# Reviewing a nanobody against carbonyl reductase [NADPH] 1

The nanobody covered a largely hydrophobic surface of arthropod carbonyl reductase [NADPH] 1, where the face of a helix lay beside a β-strand with an accessible edge. All structures and binding outcomes described here were predicted by computer, and none was measured.

Target sequence, possibly one domain of the protein: MAQRVAVVTGSNKGVGFAIVRALCSKFEGDVFLTARNEERGKAAVEKLKSEGLNPKFHLLDIENTESIKSLAGFLKKEYGGLDVLVNNAAIAYKVNIFIV

Starting nanobody: QVQLVESGGGLVQAGGSLRLSCAVSGRTFSIKLLGWFRQAPGKEREFVATIILRFDITLYADSVKGRFTISRDTAKNMVFLQMNSLKIEDTALYYCAVQTRSRNIISLAEEEFDYWGQGTQVTVSS

This is the structural model for those sequences.
Amino acid sequence: MAQRVAVVTGSNKGVGFAIVRALCSKFEGDVFLTARNEERGKAAVEKLKSEGLNPKFHLLDIENTESIKSLAGFLKKEYGGLDVLVNNAAIAYKVNIFIV
Amino acid sequence: QVQLVESGGGLVQAGGSLRLSCAVSGRTFSIKLLGWFRQAPGKEREFVATIILRFDITLYADSVKGRFTISRDTAKNMVFLQMNSLKIEDTALYYCAVQTRSRNIISLAEEEFDYWGQGTQVTVSS
Repeated sequence: MAQRVAVVTGSNKGVGFAIVRALCSKFEGDVFLTARNEERGKAAVEKLKSEGLNPKFHLLDIENTESIKSLAGFLKKEYGGLDVLVNNAAIAYKVNIFIV
Repeated sequence: QVQLVESGGGLVQAGGSLRLSCAVSGRTFSIKLLGWFRQAPGKEREFVATIILRFDITLYADSVKGRFTISRDTAKNMVFLQMNSLKIEDTALYYCAVQTRSRNIISLAEEEFDYWGQGTQVTVSS
């Protein structure tokens, strides 16, 4: 059975970061923290790891179509799709179009 | 199909507390997210707090974290916002809103909330 996966857009800080923290405790499967900046995203992952959680990271720039396609391809290949998407930005509908 | 009625607003001194209520009726089984938004004079409406029902996750805007608490009474179909340590900046029209169309896609964007109450005014004086 394929591993379940959740992705949170714009989640290296603010509300998105809080969602990742909560999902890591409540979602059975892998939880992806995303950010447009790799350094800030990986720093956010390390902070959650220091809290005993194990989120994964993927680069995502929701204003870049190729970035969205890269994430969608990765999810299809590694997980067979996507189980939960949490969007917390006004232009998140672009991510919905490519991943759903 | 879902109706929302807010109550509990009013005038309060800075540092005080208020509890807002939202009575929810209609097709309540279809609700995926429950939340509060607010709009101050001359400003755009902003997110305050939400409950993601599938995971029982509560989320807060940074400006209210630690002071406000969202909760619900499922038996009475009520949603609450307990507001403590109120500041003048909290003065706004407060809206209860729900999202019913989310399946595996959960969005905090205002435009994805499909049912709204008419609002209850909170005024904080110094």

Residues are numbered sequentially along each chain, without an antibody numbering scheme. In the starting model, the binder's CDR2 lay against the target helix from A18 to K26, while CDR3 paired with the backbone of target L85 and N87. Each variant was built from and compared with the template, meaning the best design so far.

## Variant 1

F55L, I106V, L108R and E111Y together greatly reduced predicted binding. In the template, binder F55 rested against target L23, F27 and V84, I106 against V86, and L108 against I19, while E111 only grazed A90. The variant could not be placed reliably, so its new contacts were unknown. Shrinking two hydrophobic side chains and giving a third a charge probably disrupted the nonpolar patch.

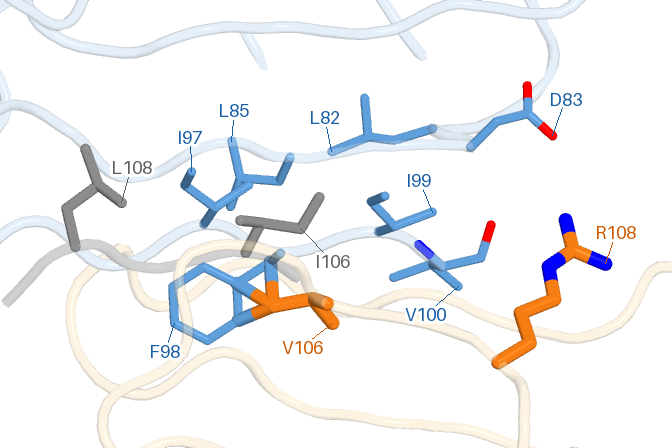
I106V and L108R are shown with target D83, L85 and I99, with old side chains in gray, new ones in orange and target residues in blue. Dashes in these pictures mark polar contacts in a single prediction; the description keeps to bonds found in a majority of the models.

## Variant 2

With D56A, N104S, S107A and L108V, the design ranked far worse. Binder N104 had hydrogen-bonded to the backbone of target D83, and L108 had reached target I19. Shorter side chains may have lost those contacts, but no dependable arrangement emerged to confirm this or to exclude effects from the substitutions beside target K26 and N87.

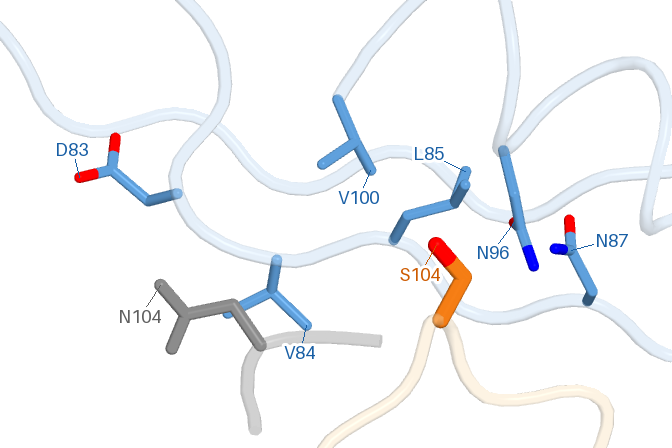
N104S is overlaid on the template's pose, with target D83, V84 and L85.

## Variant 3

Predicted affinity fell sharply with I106R and A109D. Binder I106 had occupied the middle of the paired strand, its backbone bonded to target L85 and N87 and its side chain against V86. The new binding position was uncertain. Arginine probably suited that nonpolar spot poorly, and an aspartate near target A89 may have added to the cost.

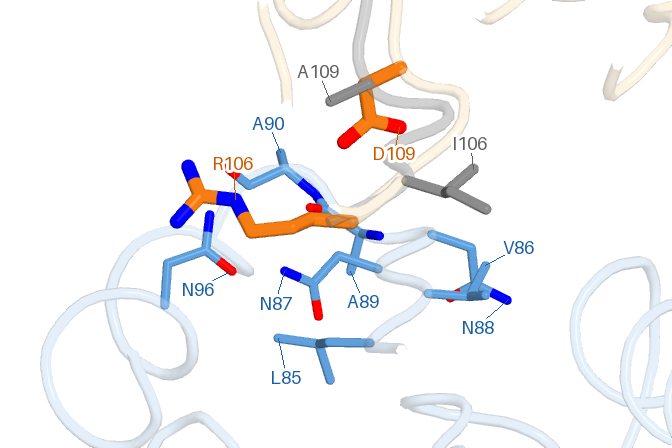
I106R and A109D are laid onto the template's pose beside target V86, N87 and A89.

## Variant 4

The pair D56E and S107M weakened the modelled interaction. Binder D56 had formed a backbone hydrogen bond with target K26, and S107 had brushed target N87. Both side chains grew longer, and the variant had no clear placement. The old contacts did not explain the loss.

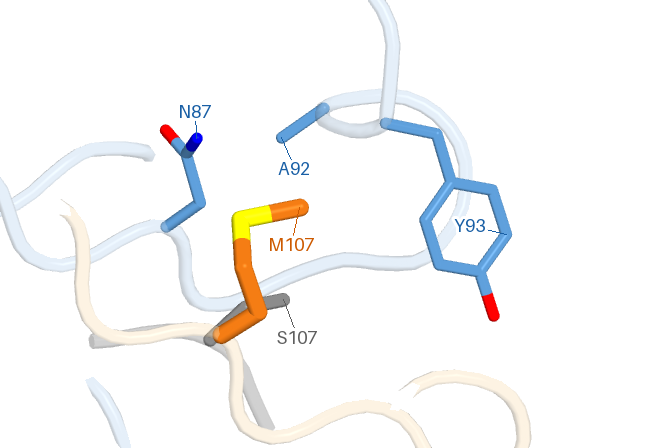
S107M is shown with target N87, A92 and Y93.

## Variant 5

Combining F55D, L59R, I106G and E111Q had a strongly negative predicted effect. Three hydrophobic binder side chains disappeared at once, including L59, which had covered target A18 and I19. No reliable complex resulted. Charged groups are costly to bury against a nonpolar helix, and glycine offered no side chain to target V86, so several causes were plausible.

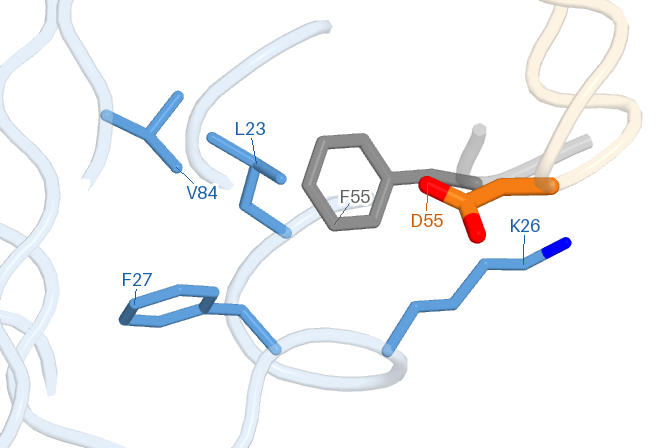
F55D is superimposed on the template's pose among target L23, K26, F27 and V84.

## Variant 6

The variant carrying F55H, I105S, S107D and L108V ranked far below the template. Binder I105 had leaned on target N96 and V100, while F55 and L108 had covered hydrophobic residues of the helix. The new contacts could not be established, but three more polar side chains and a shortened fourth probably matched this surface less well.

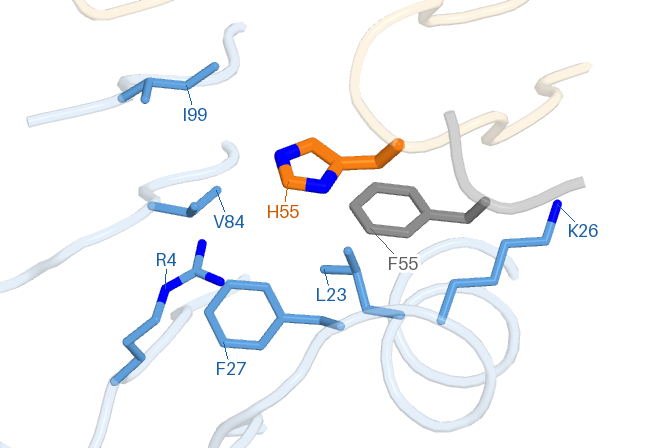
F55H appears with target L23, K26, F27 and V84.

## Variant 7

I57D, N104L, I106N and S107T made the modelled interaction much weaker. Binder I57 had lain across target A22, L23 and K26, and I106 against V86. Polar replacements for both isoleucines were a likely cause, though the variant's geometry was unresolved. Leucine at binder position 104 also lacked a side-chain group able to hydrogen-bond to target D83.

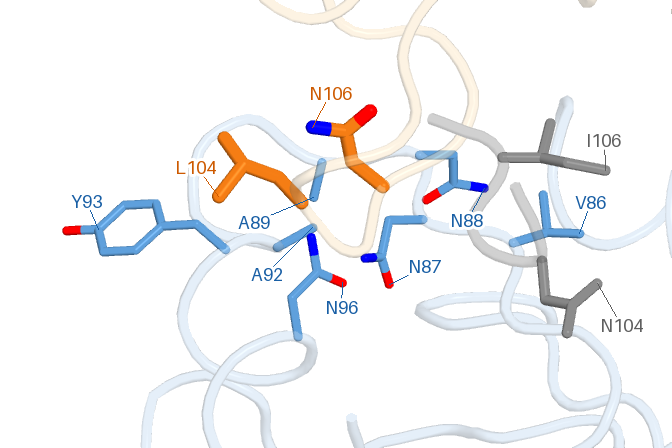
I106N and N104L are overlaid on the template's pose, with target V86, N87 and N96.

## Variant 8

After R54K and L59Q, predicted binding was reduced. Binder R54 had sat near the similarly charged target R4, and lysine kept that positive charge. Glutamine put a polar amide where binder L59 had met target A18 and I19. This seemed the likelier cause, although the model gave no trustworthy new contacts.

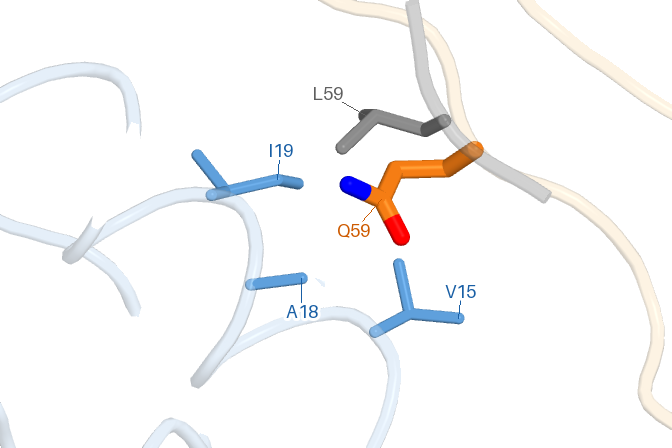
L59Q is shown beside target V15, A18 and I19.

## Variant 9

L53V, N104P, E111A and E112A left predicted binding essentially unchanged, and the template was kept. Binder P104 lost the hydrogen bond to target D83 but still rested against it and kept the backbone bond with L85. Proline has no backbone NH, so that bond presumably used its carbonyl. Binder A111 gave up a glancing contact with target A90, and positions 53 and 112 had no lasting contact before or after. The four original side chains appeared dispensable in this combination.

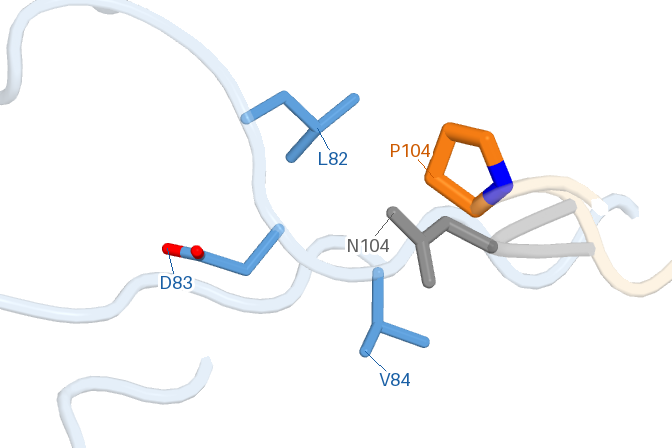
N104P is shown with target L82, D83 and V84.

## Variant 10

F55R, L59F, I105F and I106T brought a large fall in predicted affinity. All four binder positions had made nonpolar contacts, and the variant found no convincing placement. Arginine brought charge toward target L23, F27 and V84, and threonine a hydroxyl toward V86. The two new phenylalanines were hydrophobic but may have been too bulky.

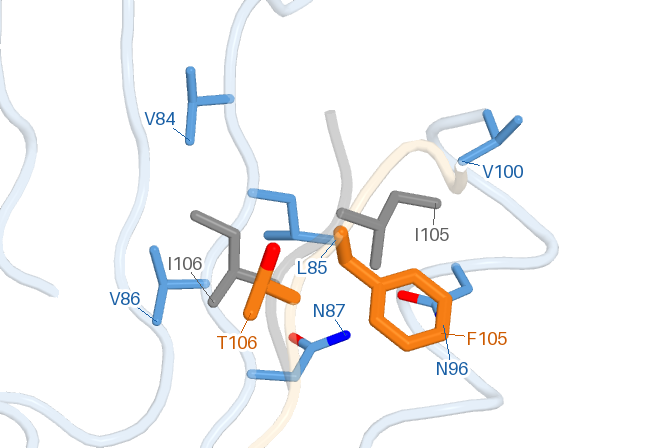
I106T and I105F are laid onto the template's pose near target V86, N96 and V100.

## Variant 11

With F55D, N104K, I106F and L108M, the modelled interaction became far weaker. The binder side chains that had met target V86 and I19 stayed hydrophobic but changed shape, and the complex was poorly defined. As in variant 5, aspartate in place of the F55 ring was a plausible liability. Any attraction between binder K104 and target D83 did not compensate.

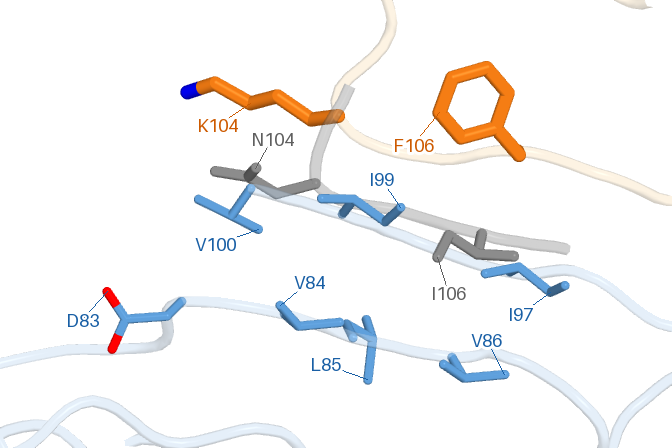
I106F and N104K appear with target D83, V84, L85 and V86.

## Variant 12

The substitutions I57P and I106Y ranked far worse than the template. The binder's two isoleucines had contacted the target's helix and strand respectively, and their replacements could not be located with confidence. Proline may have distorted CDR2, while tyrosine may have been too large to sit over target V86 with the backbones still paired.

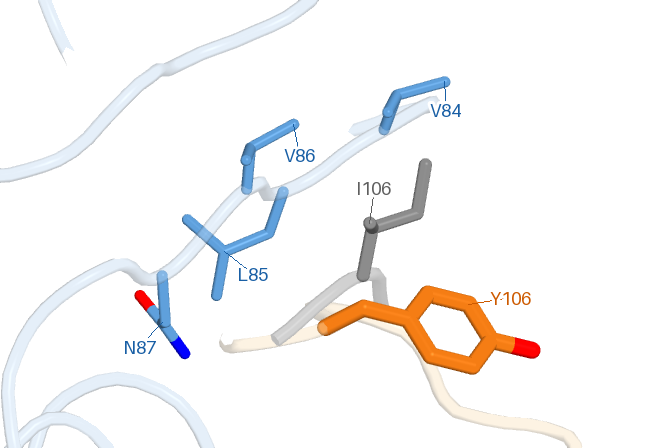
I106Y is superimposed on the template's pose along target V84, L85, V86 and N87.

## Variant 13

F55Y, I57V, L59Y and I105F reduced predicted binding substantially. Binder F55, I57 and L59 had formed a row along the target helix, and I105 had met target N96 and V100. The replacements stayed broadly hydrophobic, yet gave no reliable arrangement. This suggested that size and shape mattered too, although the two added hydroxyls could also have contributed.

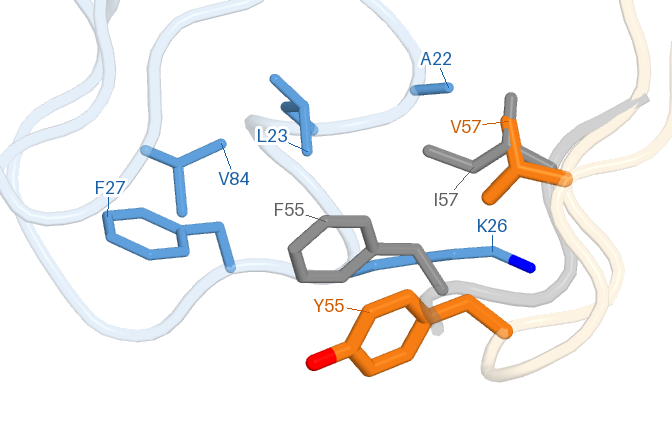
F55Y and I57V are overlaid on the template's pose, with target A22, L23, K26 and F27.

## Variant 14

With S107N and D114N, predicted affinity rose, and this variant became the template. Where binder S107 had only brushed target N87, the larger asparagine settled against it, offering a polar partner to a polar residue. Binder position 114 had no lasting target contact in either form, and L59 lost its contact with target A18. The closer fit at N87 was a plausible reason for the gain, but removing the charge at 114 may also have helped.

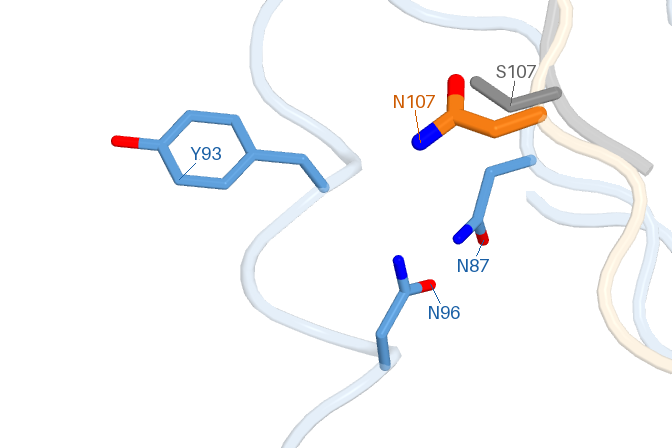
S107N is shown with target N87, Y93 and N96.

## Variant 15

Adding F55Y and N104F to the new template had a large negative predicted effect. Binder F55 had still sat among target L23, F27 and V84, while N104 had held target L85 through its backbone. The variant's placement was uncertain. A tyrosine hydroxyl may have been unwelcome in the nonpolar cluster, or the ring at 104 may have crowded a site that had accepted compact proline.

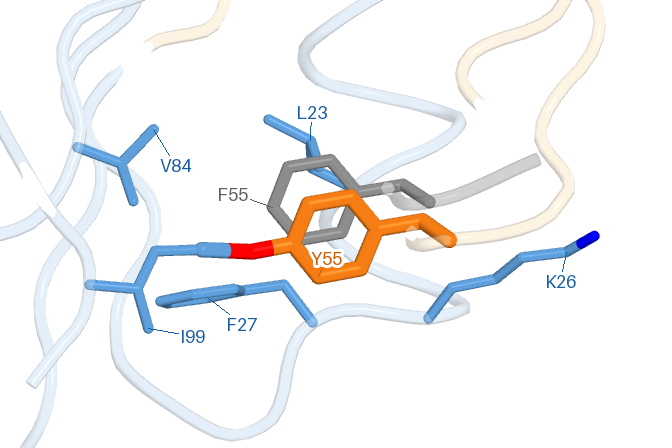
F55Y appears among target L23, K26, F27 and V84.

## Variant 16

Predicted binding dropped steeply with D56K and L108T. In the template, binder D56 made a backbone hydrogen bond with target K26, and L108 paired with N87 while resting on N88. No dependable new contacts emerged. Lysine might have been repelled by target K26, and threonine offered less reach and less nonpolar surface than leucine.

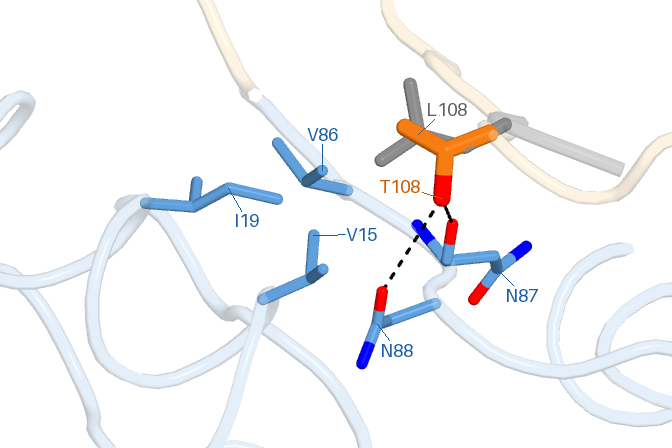
L108T is shown with target I19, V86, N87 and N88.

## Variant 17

The combination of F55Y, I57R, I106T and L108G ranked far worse. It altered both binder loops, including the I57 contact with target A22 and L23, and left the binding position unresolved. Threonine and glycine could in principle still bond to the target's backbone. They probably gave up hydrophobic cover around those bonds, however, and glycine may have loosened CDR3.

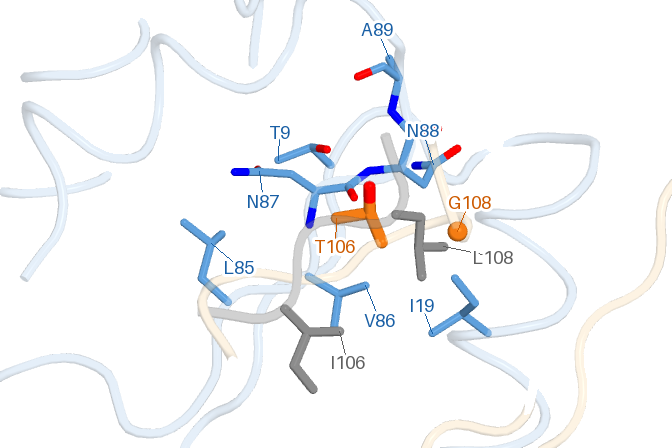
I106T and L108G are laid onto the template's pose near target I19, L85, V86 and N87.

## Variant 18

I57V, L59I, N104Y and N107T greatly weakened the modelled interaction. Binder I57 had contacted target A22 and L23, L59 had met V15 and I19, and N107 had lain against N87. Without a reliable structure for the variant, altered fit along the helix, added bulk at 104 and loss of the asparagine at 107 all remained possible causes.

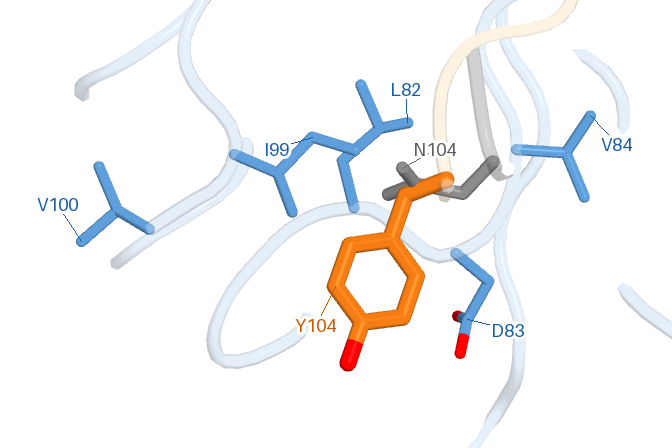
N104Y appears with target L82, D83 and V84.

## Variant 19

S30N, K32Q, I105V and E110Q greatly improved predicted binding, and all four were carried forward. Binder I105 had touched target L85, N96 and V100, whereas the smaller valine kept only L85. Nearby, binder L108 gained a contact with target V86, so CDR3 may have seated better along the strand. Binder positions 30, 32 and 110 had no lasting target contact before or after, but two lost their charges and could have acted indirectly. The contacts alone did not account for so large a gain.

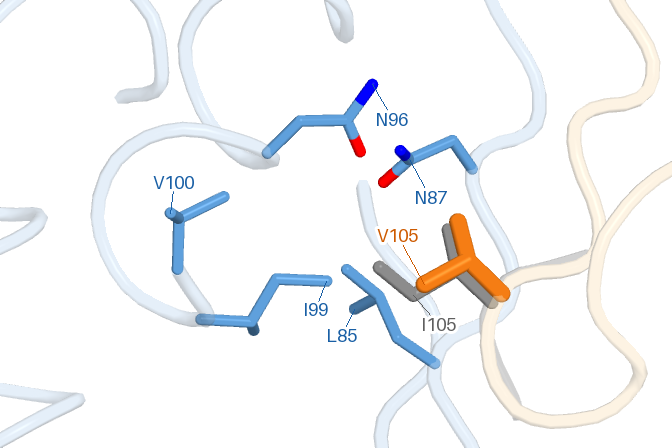
I105V is shown with target L85, N96 and V100.

## The resulting design

Variant 19 was the best design and ranked far better than the starting nanobody. It carried S30N, K32Q, I105V, S107N, E110Q and D114N.

Final sequence: QVQLVESGGGLVQAGGSLRLSCAVSGRTFNIQLLGWFRQAPGKEREFVATIILRFDITLYADSVKGRFTISRDTAKNMVFLQMNSLKIEDTALYYCAVQTRSRNVINLAQEEFNYWGQGTQVTVSS

Its interface was predicted with moderate confidence. CDR2 still covered the helix and CDR3 still paired with the strand. Further along, binder A109 rested on target A90, and binder E112 lay against target Y93 and hydrogen-bonded to it.

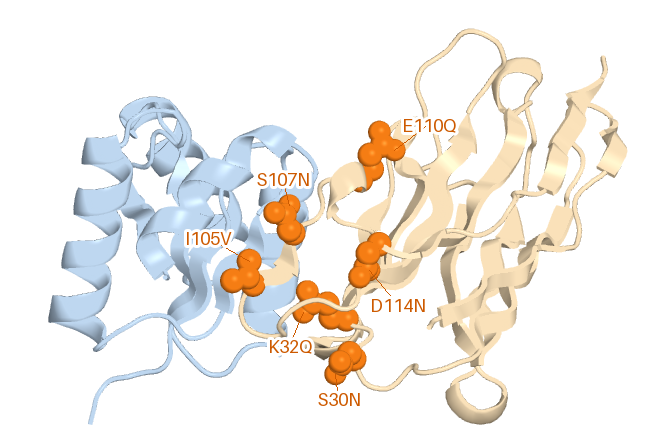
The whole final complex is shown with the target in pale blue, the binder in pale orange and side chains that differ from the start as orange spheres.

## What this target wants from a binder

Along the helix, the predictions favored a closely fitted hydrophobic row in CDR2: F55 against target L23, F27 and V84, I57 against A22, L23 and K26, and L59 against I19. Binder D56 added a backbone hydrogen bond with target K26.

Along the strand, they favored backbone pairing of binder positions 104, 106 and 108 with target L85 and N87, supported by aliphatic I106 and L108 over V86. The best design also had a small hydrophobic valine at 105 and a neutral, polar asparagine at 107. Both arrived alongside the removal of charges outside the steady contacts, so neither could be credited alone. Position 104 accepted proline as well as asparagine in one combination.

The predictions argued against putting charged, polar or bulkier residues at the hydrophobic positions, and against trimming the main anchors. Every variant that changed binder F55, I57, I106 or L108 ranked far worse, and every one that changed D56 or L59 also lost ground, though none of these substitutions was tested alone. The favored course was to preserve those residues and the backbone pairing, and to make modest changes around them.